The target was an aspartyl protease from Phyllobacteriaceae. Its binding site lay across several strands and adjoining loops, with a helix contributing, and mixed hydrophobic side chains with arginines.

Target sequence: MTDNQETIWTKIGFDQPVDNLIQNGPTASVAIRSPDGGDVVRAVALFDTGAAGTAIGPDLANRLTLQPIDSGVIHEAGRDPLSAPFFRVQIIIPGIGSWIELDVAGLPALARPHDILIGRDFLSHFRFSVDFTEGRVALHFKNEASTT

Starting sequence of the 93-residue minibinder: SGYKVLIEKLSPTEFKVKVLTPEVTVNFVFNVADPDIELEDLEVEIEFVYDHEEGRTYVFAFAYDEDGNLLVDAVFDENGNLLSQIDYDVEGR

Predicted starting complex, target first:
């Protein structure tokens, strides 16, 4: 063990055209699957720091044949509380190299171009950066070698 | 980085796509509801997603029309075998 060990960060980029980043927000293609088996599906995910939890649209839940694990209430400002199913899913983002398991809300109003809203339940494990002026989007995480 | 896309319109509503990369060749057939979509209107993209934990690679192929509407998602394994596909611009969607 050295006295001068430094943290090594890996950067995963999701750069996109500036106009697209402004219009659609910071997005990525992800793989998603049910932990209970079935197909691996591509989905378009928005990185959403405004969301505490991750959510998926109803079409994606149906496509994956997801079974609810729980139900909950979603509160939106100026609206009555909405009951929503919760599902367990596994998501992999290009460059991360492993499936990440999350419990996600079914969000009925979620529409194209986003299939998934990735919230702080996921993002809190990363340094997340967006540069709207240059169209740069990135996740940074600790390198495995620096953590072992 | 470099890949070649070959597109054939099989019928007014059906397209065949072949994507050649150094790593793999993938091909699929998809349908659209609008018979006026032509070969030059399509924008086809490919992406690789590596799963180091299970030792697998997923290959995404997807296409947009000229207005940026998503027409198809296809997922392949590293050998070019189709694992899943969704056609978005079809009747009953």
């Amino acid at each position: 063990m050295t006295d001068n060990q430094e943290t090594i960060w890996t950067k995963i980029g999701f750069d996109q055209p500036v106009d697209n980043l402004i219009q659609n927000g910071p997005t990525a293609s992800v793989a998603i699957r049910s932990p209970d088996g079935g197909d691996v599906v591509r989905a378009v995910a928005l990185f959403d720091t405004g969301a505490a939890g991750t959510a998926i649209g109803p079409d994606l839940a149906n496509r994956l044949t997801l079974q609810p694990i729980d139900s909950g209430v979603i509160h939106e400002a100026g609206r009555d509380p909405l009951s929503a199913p919760f599902f367990r899913v596994q998501i992999i983002i290009p460059g991360i190299g492993s499936w990440i398991e999350l419990d996600v809300a079914g969000l009925p109003a979620l529409a194209r171009p986003h299939d998934i809203l990735i919230g702080r339940d996921f993002l809190s494990h990363f340094r997340f950066s967006v540069d709207f002026t240059e169209g740069r989007v990135a996740l940074h995480f600790k390198n495995e070698a620096s953590t072992t | 980085s470099g890949y070649k896309v070959l597109i054939e319109k099989l019928s007014p509503t059906e397209f065949k796509v072949k994507v050649l990369t150094p790593e793999v060749t993938v091909n699929f057939v998809f349908n659209v509801a609008d018979p006026d979509i032509e070969l030059e209107d399509l924008e086809v993209e490919i992406e690789f997603v590596y799963d180091h934990e299970e030792g697998r690679t997923y290959v995404f192929a997807f296409a947009y029309d000229e207005d940026g509407n998503l027409l198809v998602d296809a997922v392949f394994d590293e050998n070019g075998n189709l694992l899943s596909q969704i056609d978005y611009d079809v009747e009953g969607r």

In the starting complex, binder Val49, Asp51 and Tyr58 met a hydrophobic patch of target Val40, Ile92, Pro94 and Trp99, while binder Phe60, Phe62, Asp73 and Val75 gathered around target Arg42. All structures and changes in binding were computed, not measured. Each step introduced mutations into the current lead, the best binder up to that point.

## Step 1: Asp51 and Glu54

Given aspartate 51 to phenylalanine and glutamate 54 to aspartate, binding was expected to be greatly diminished. Asp51, on strand 4, had touched target Ile92 and hydrogen-bonded to target Trp99, while loop residue Glu54 formed a salt bridge with target Arg33. The variant could not be placed reliably. Phenylalanine cannot make that hydrogen bond and aspartate has less reach than glutamate, so either mutation may have contributed.

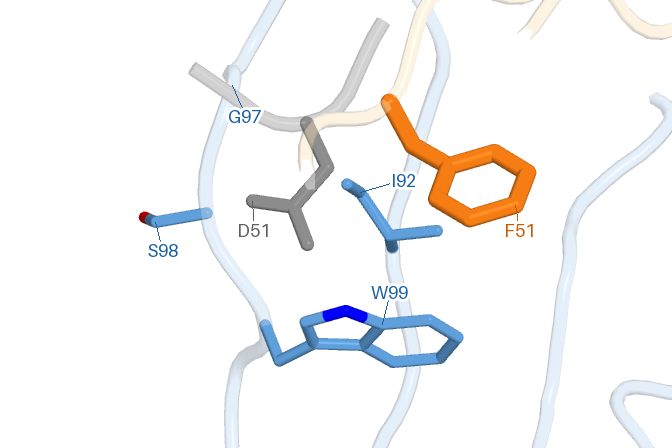
Aspartate 51 to phenylalanine near target Ile92 and Trp99, with the old side chain gray, the new one orange and target residues blue. Throughout, dashed lines are the polar contacts of just the one model drawn; some don't hold up in repeat predictions, and the text doesn't count them.

## Step 2: Val75

Following valine 75 to phenylalanine, predicted affinity fell sharply relative to the current lead. Val75, on strand 6, had rested against target Val41 and Arg42. No dependable arrangement emerged for the variant, possibly because the ring was too bulky for that space.

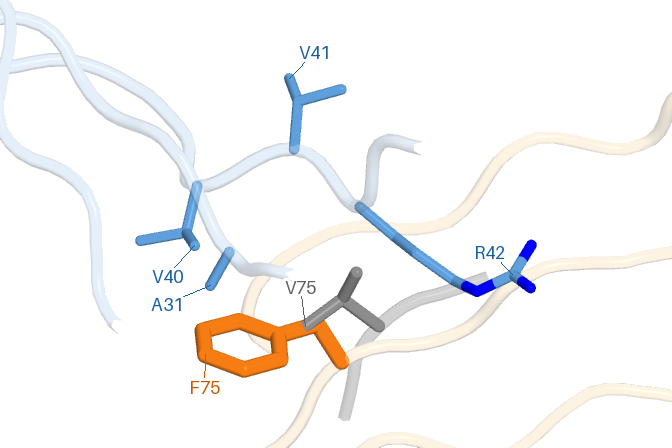
Valine 75 to phenylalanine near target Val40, Val41 and Arg42.

## Step 3: Glu47 and Tyr50

A variant with glutamate 47 to arginine and tyrosine 50 to methionine was built from the current lead and predicted to be much the weaker binder. On strand 4, Glu47 had hydrogen-bonded to target Ser29, and Tyr50 had only grazed target Ile92 and Gly97. The new contacts were uncertain. Added positive charge may suit this arginine-rich site poorly, although neither mutation was tested alone.

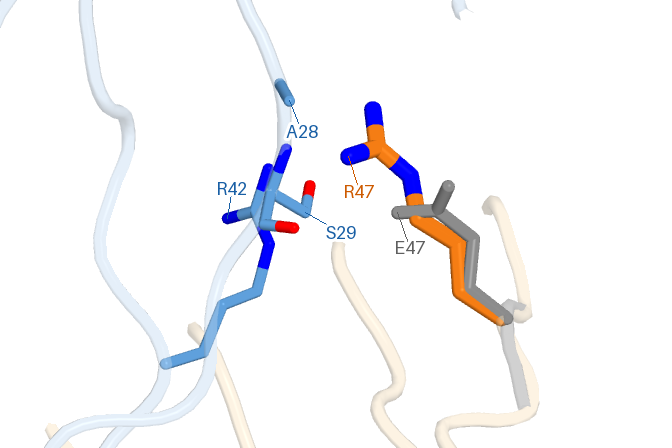
Glutamate 47 to arginine, overlaid on the earlier pose, near target Ser29 and Arg42.

## Step 4: Glu47 and Asp73

The form carrying glutamate 47 to valine and aspartate 73 to histidine performed far worse in prediction than the current lead. It gave up both the hydrogen-bonding partner of target Ser29 and the strand 6 carboxylate paired with target Arg42. Either loss could have mattered, but the variant's position on the target was unresolved.

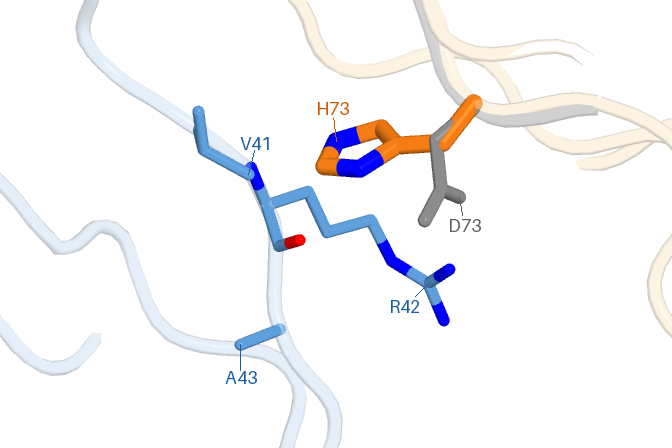
Aspartate 73 to histidine, overlaid on the earlier pose, near target Val41 and Arg42.

## Step 5: Phe60 and Ser84

With phenylalanine 60 to methionine and serine 84 to arginine, binding was predicted to be much poorer. Phe60, on strand 5, had covered target Ser29, Val30, Ala31 and Arg42. Ser84, on strand 7, had hydrogen-bonded to the backbone of target Val40. Without a trustworthy complex, altered packing and loss of the short polar contact both remained possible causes.

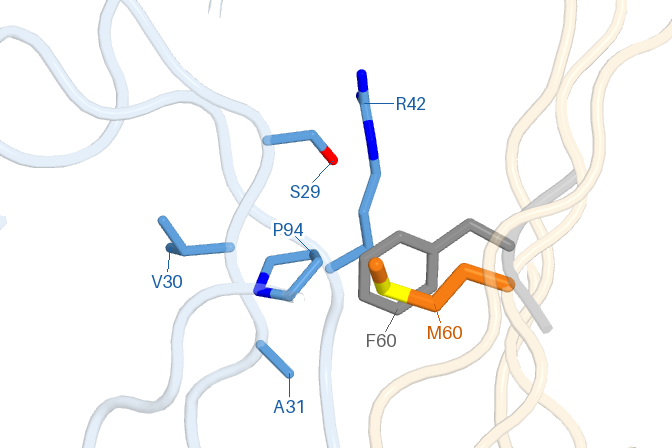
Phenylalanine 60 to methionine near target Ser29, Val30, Ala31 and Arg42.

## Step 6: Tyr58

Given tyrosine 58 to valine, binding was expected to be severely diminished. Tyr58, on strand 5, had lain against target Val40 and Trp99. The variant found no convincing placement, plausibly because valine was too short to span those hydrophobic side chains.

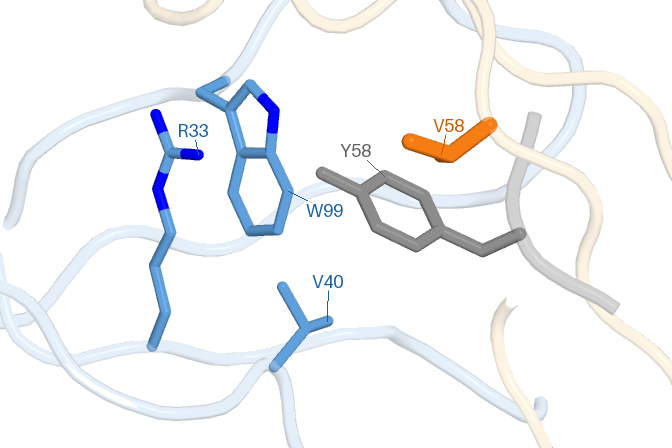
Tyrosine 58 to valine near target Arg33, Val40 and Trp99.

## Step 7: Phe60 and Gln85

Following phenylalanine 60 to histidine and glutamine 85 to glutamate, computed affinity dropped far below that of the current lead. The new interface was undefined. Gln85, on strand 7, had made no lasting target contact, so a more polar ring beside target Val30 and Ala31 seemed the likelier cause, though it was not isolated.

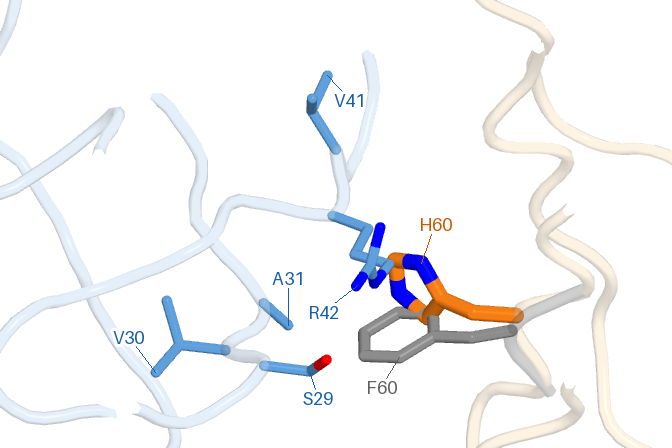
Phenylalanine 60 to histidine, overlaid on the earlier pose, near target Val30, Ala31 and Arg42.

## Step 8: His52 and Glu54

The variant with histidine 52 to glutamate and glutamate 54 to lysine was modelled as a far weaker binder than the current lead. Loop residue His52 had touched target Gly97 and shared a backbone hydrogen bond with it. Glutamate may have disturbed that fit, or lysine may have repelled target Arg33, the former partner of Glu54. The structure was too uncertain to tell.

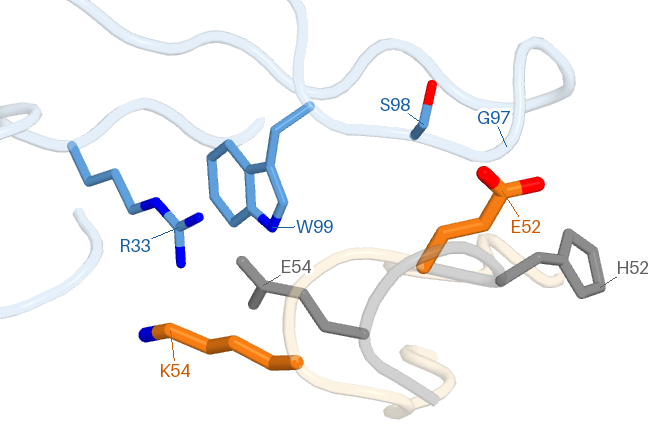
Histidine 52 to glutamate and glutamate 54 to lysine near target Arg33 and Gly97.

## Step 9: Val75

The valine 75 to isoleucine form performed far worse in prediction than the current lead. Isoleucine adds just one methylene group, yet no reliable binding mode remained. Together with step 2, this suggested little spare room against target Val41 and Arg42.

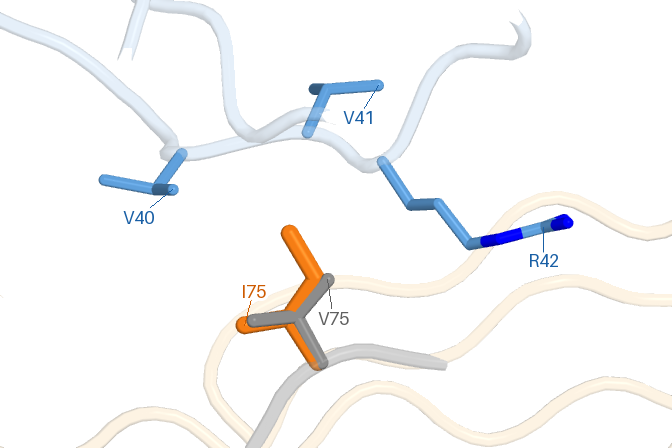
Valine 75 to isoleucine, overlaid on the earlier pose, near target Val41 and Arg42.

## Step 10: Glu54 and Val75

With glutamate 54 to aspartate and valine 75 to isoleucine, binding was expected to be much poorer. New contacts could not be assigned. Because Ile75 alone had sufficed for a large predicted loss, the result said little about shortening the acid that faced target Arg33.

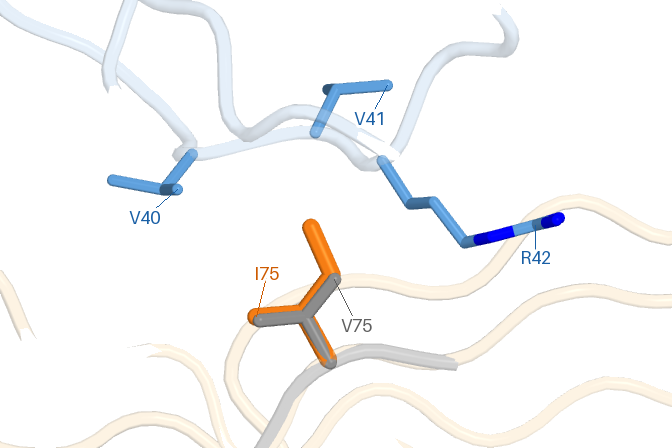
Valine 75 to isoleucine, overlaid on the earlier pose, with target Val40, Val41 and Arg42.

## Step 11: Tyr58 and Tyr64

Given tyrosine 58 to histidine and tyrosine 64 to phenylalanine, modelled binding was greatly diminished. Tyr64, on strand 5, had only brushed target Arg42, and the variant's orientation was unclear. A smaller, more polar ring against target Val40 and Trp99 could explain the loss, consistent with step 6, but a contribution from Phe64 was not excluded.

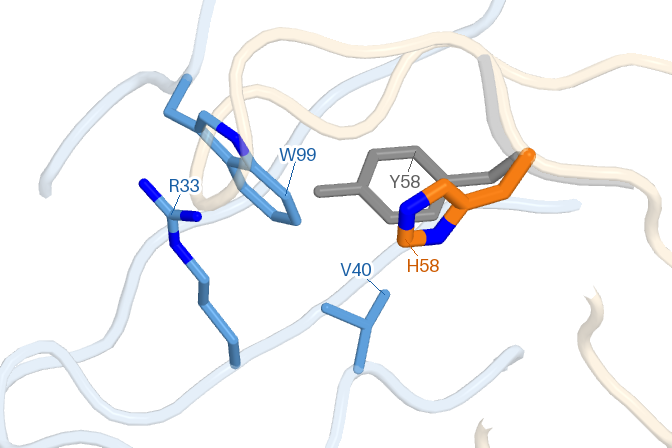
Tyrosine 58 to histidine, overlaid on the earlier pose, near target Val40 and Trp99.

## Step 12: Tyr58 and Tyr88

Following tyrosine 58 to arginine and tyrosine 88 to phenylalanine, predicted affinity decreased steeply from that of the current lead. No credible complex resulted. Arg58 would bring positive charge to a hydrophobic patch near target Arg33, while loop residue Tyr88, which had leaned on target Arg112, lost its hydroxyl. The effects could not be separated.

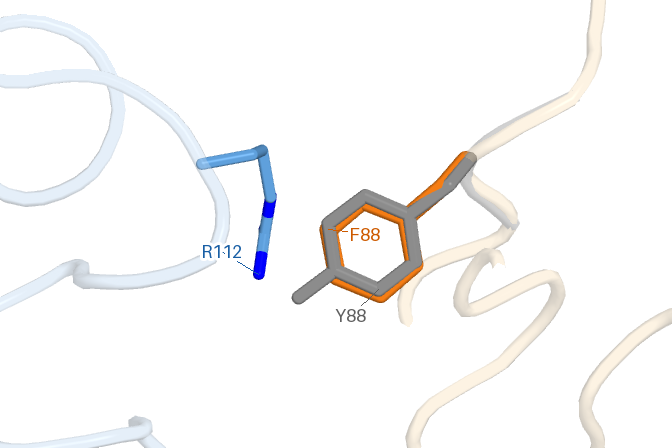
Tyrosine 88 to phenylalanine, overlaid on the earlier pose, near target Arg112.

## Step 13: Phe62 and Asp73

A variant combining phenylalanine 62 to tyrosine with aspartate 73 to glutamate was predicted to bind far more weakly than the current lead. Phe62, on strand 5, and Asp73 had both pressed against target Arg42. Although both mutations were conservative, the binder lost its well-defined placement, suggesting that the geometry around this arginine was exacting.

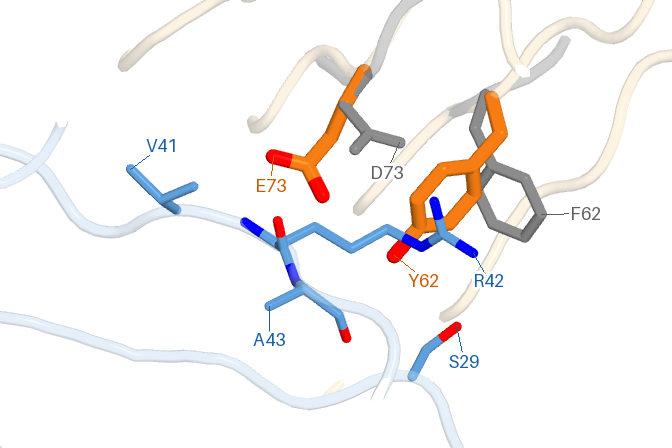
Phenylalanine 62 to tyrosine and aspartate 73 to glutamate, overlaid on the earlier pose, near target Ser29 and Arg42.

## Step 14: Phe60 and Gln85

The form with phenylalanine 60 to tyrosine and glutamine 85 to leucine fared far worse in prediction than the current lead. Its contacts were indeterminate. The added hydroxyl may have been hard to accommodate near target Val30 and Ala31, though an indirect effect of Leu85 remained possible. The starting design was still the current lead.

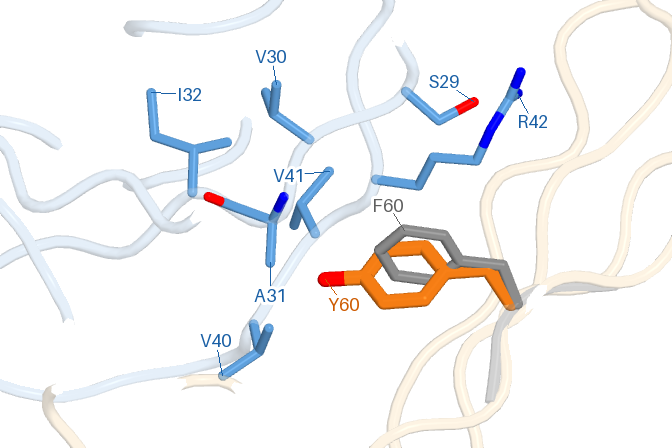
Phenylalanine 60 to tyrosine, overlaid on the earlier pose, near target Val30, Ala31 and Arg42.

## Step 15: Leu70

With leucine 70 to phenylalanine, binding was predicted to be better, and the variant became the current lead. Loop residue Leu70 had only skimmed target Arg42 and Arg112, whereas Phe70 settled against target Val44. Binder Tyr58 also gained contact with target Ile92. The larger ring probably reached hydrophobic surface that leucine had left unused.

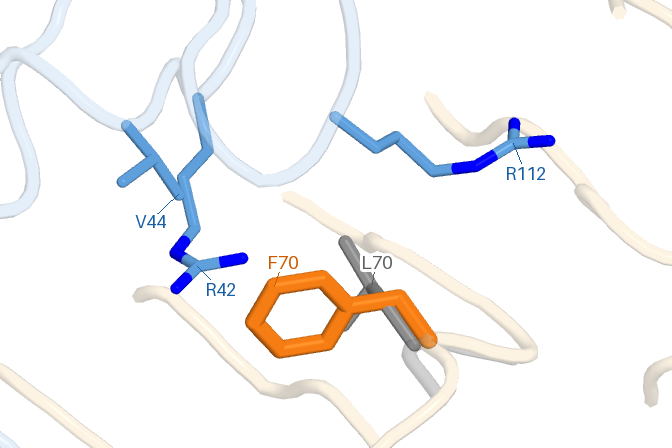
Leucine 70 to phenylalanine near target Arg42, Val44 and Arg112.

## Step 16: Glu47 and Arg93

Given glutamate 47 to glutamine and arginine 93 to glutamine, binding was expected to be essentially unaltered, and neither mutation was kept. The hydrogen bond from Glu47 to target Ser29 gave way to glancing contact with target Ser29 and Pro94. The binder's terminal residue 93 made no persistent contact in either form. That hydrogen bond therefore appeared dispensable.

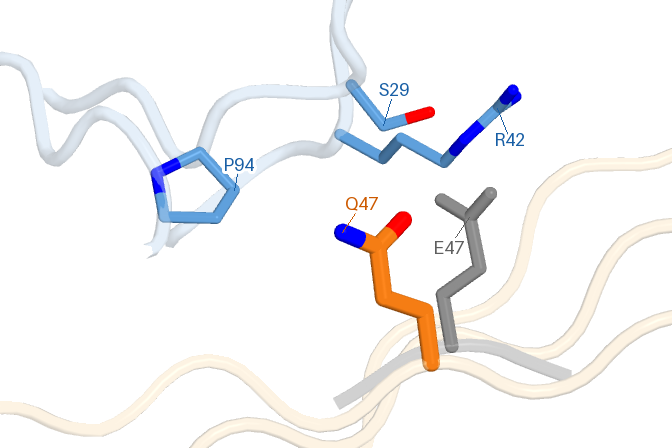
Glutamate 47 to glutamine near target Ser29, Arg42 and Pro94.

## Step 17: His52 and Phe60

Following histidine 52 to phenylalanine and phenylalanine 60 to leucine, predicted affinity rose above that of the current lead, and both mutations were carried forward. Phe52 kept the backbone hydrogen bond to target Gly97 and restored packing there that His52 no longer made. Leu60 retained target Ser29, Val30 and Arg42 but not Ala31.

Elsewhere, binder Glu47 exchanged its bond to target Ser29 for contact with target Pro94, binder Val75 reached target Val40, and binder Tyr58 lost target Ile92. A compact, nonpolar leucine may have let the sheet settle differently, but the gain could not be assigned to either mutation.

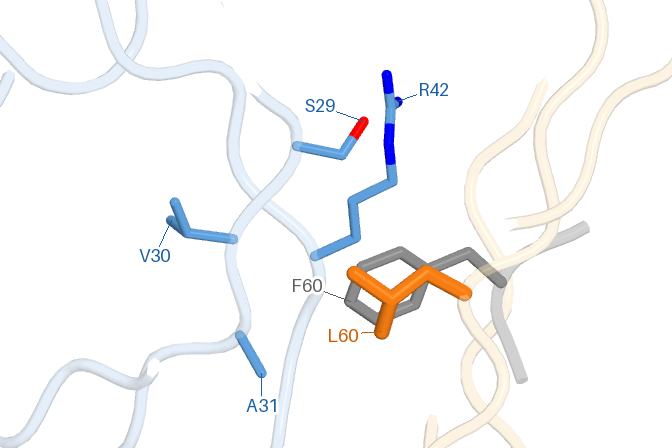
Phenylalanine 60 to leucine near target Ser29, Val30, Ala31 and Arg42.

## Step 18: Phe70 and Ile86

A variant with phenylalanine 70 to tyrosine and isoleucine 86 to leucine was built from the current lead, predicted to be the stronger binder, and retained. Tyr70 stayed on target Val44 and also engaged target Arg42. Leu86, on strand 7, lay against target Arg63 as isoleucine had. Fuller enclosure of target Arg42 offered a plausible explanation, although Leu86 may also have contributed.

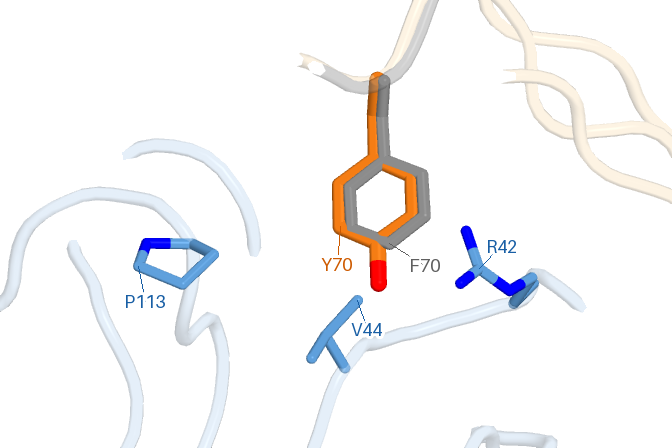
Phenylalanine 70 to tyrosine near target Arg42, Val44 and Pro113.

## Final design

The step 18 variant was the best overall, with a confidently modelled interface and far better predicted binding than the start. It differed from the start at Phe52, Leu60, Tyr70 and Leu86.

Final sequence: SGYKVLIEKLSPTEFKVKVLTPEVTVNFVFNVADPDIELEDLEVEIEFVYDFEEGRTYVLAFAYDEDGNYLVDAVFDENGNLLSQLDYDVEGR

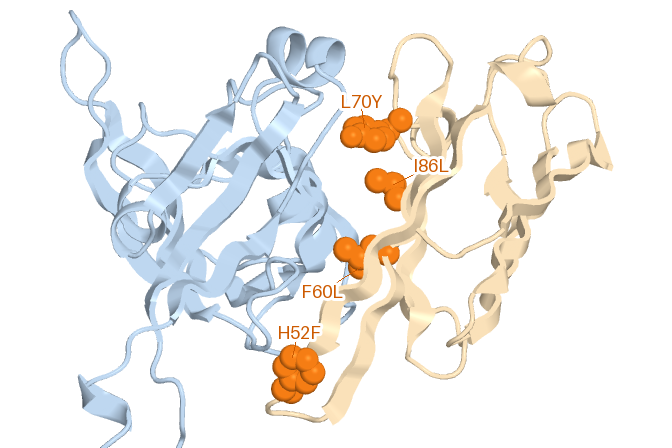
The final complex, with the target pale blue, the binder pale orange and side chains that differ from the start as orange spheres.

## What the target favored

The predictions favored a binder that enclosed target Arg42 with a short acid, Asp73, and with nonpolar or aromatic side chains at 60, 62, 70 and 75. An aromatic ring at 70, reaching target Val44, gave the only gain traced to a single mutation. Position 75 favored valine over larger residues, and position 58 favored tyrosine, which in the final complex lay against target Val40, Ile92 and Trp99.

Evidence elsewhere came from paired mutations and was less certain. The favored designs had leucine or phenylalanine at 60, and the best had Phe52 against target Gly97 and Leu86 against target Arg63. They preserved the polar links from Asp51 to target Trp99, Glu54 to target Arg33 and Ser84 to the backbone of target Val40. Position 47 tolerated glutamine.

The predictions argued most directly against enlarging Val75 or shrinking Tyr58. They also disfavored variants that altered Asp73, placed methionine or a polar ring at 60, or introduced arginine or lysine facing this already arginine-rich site.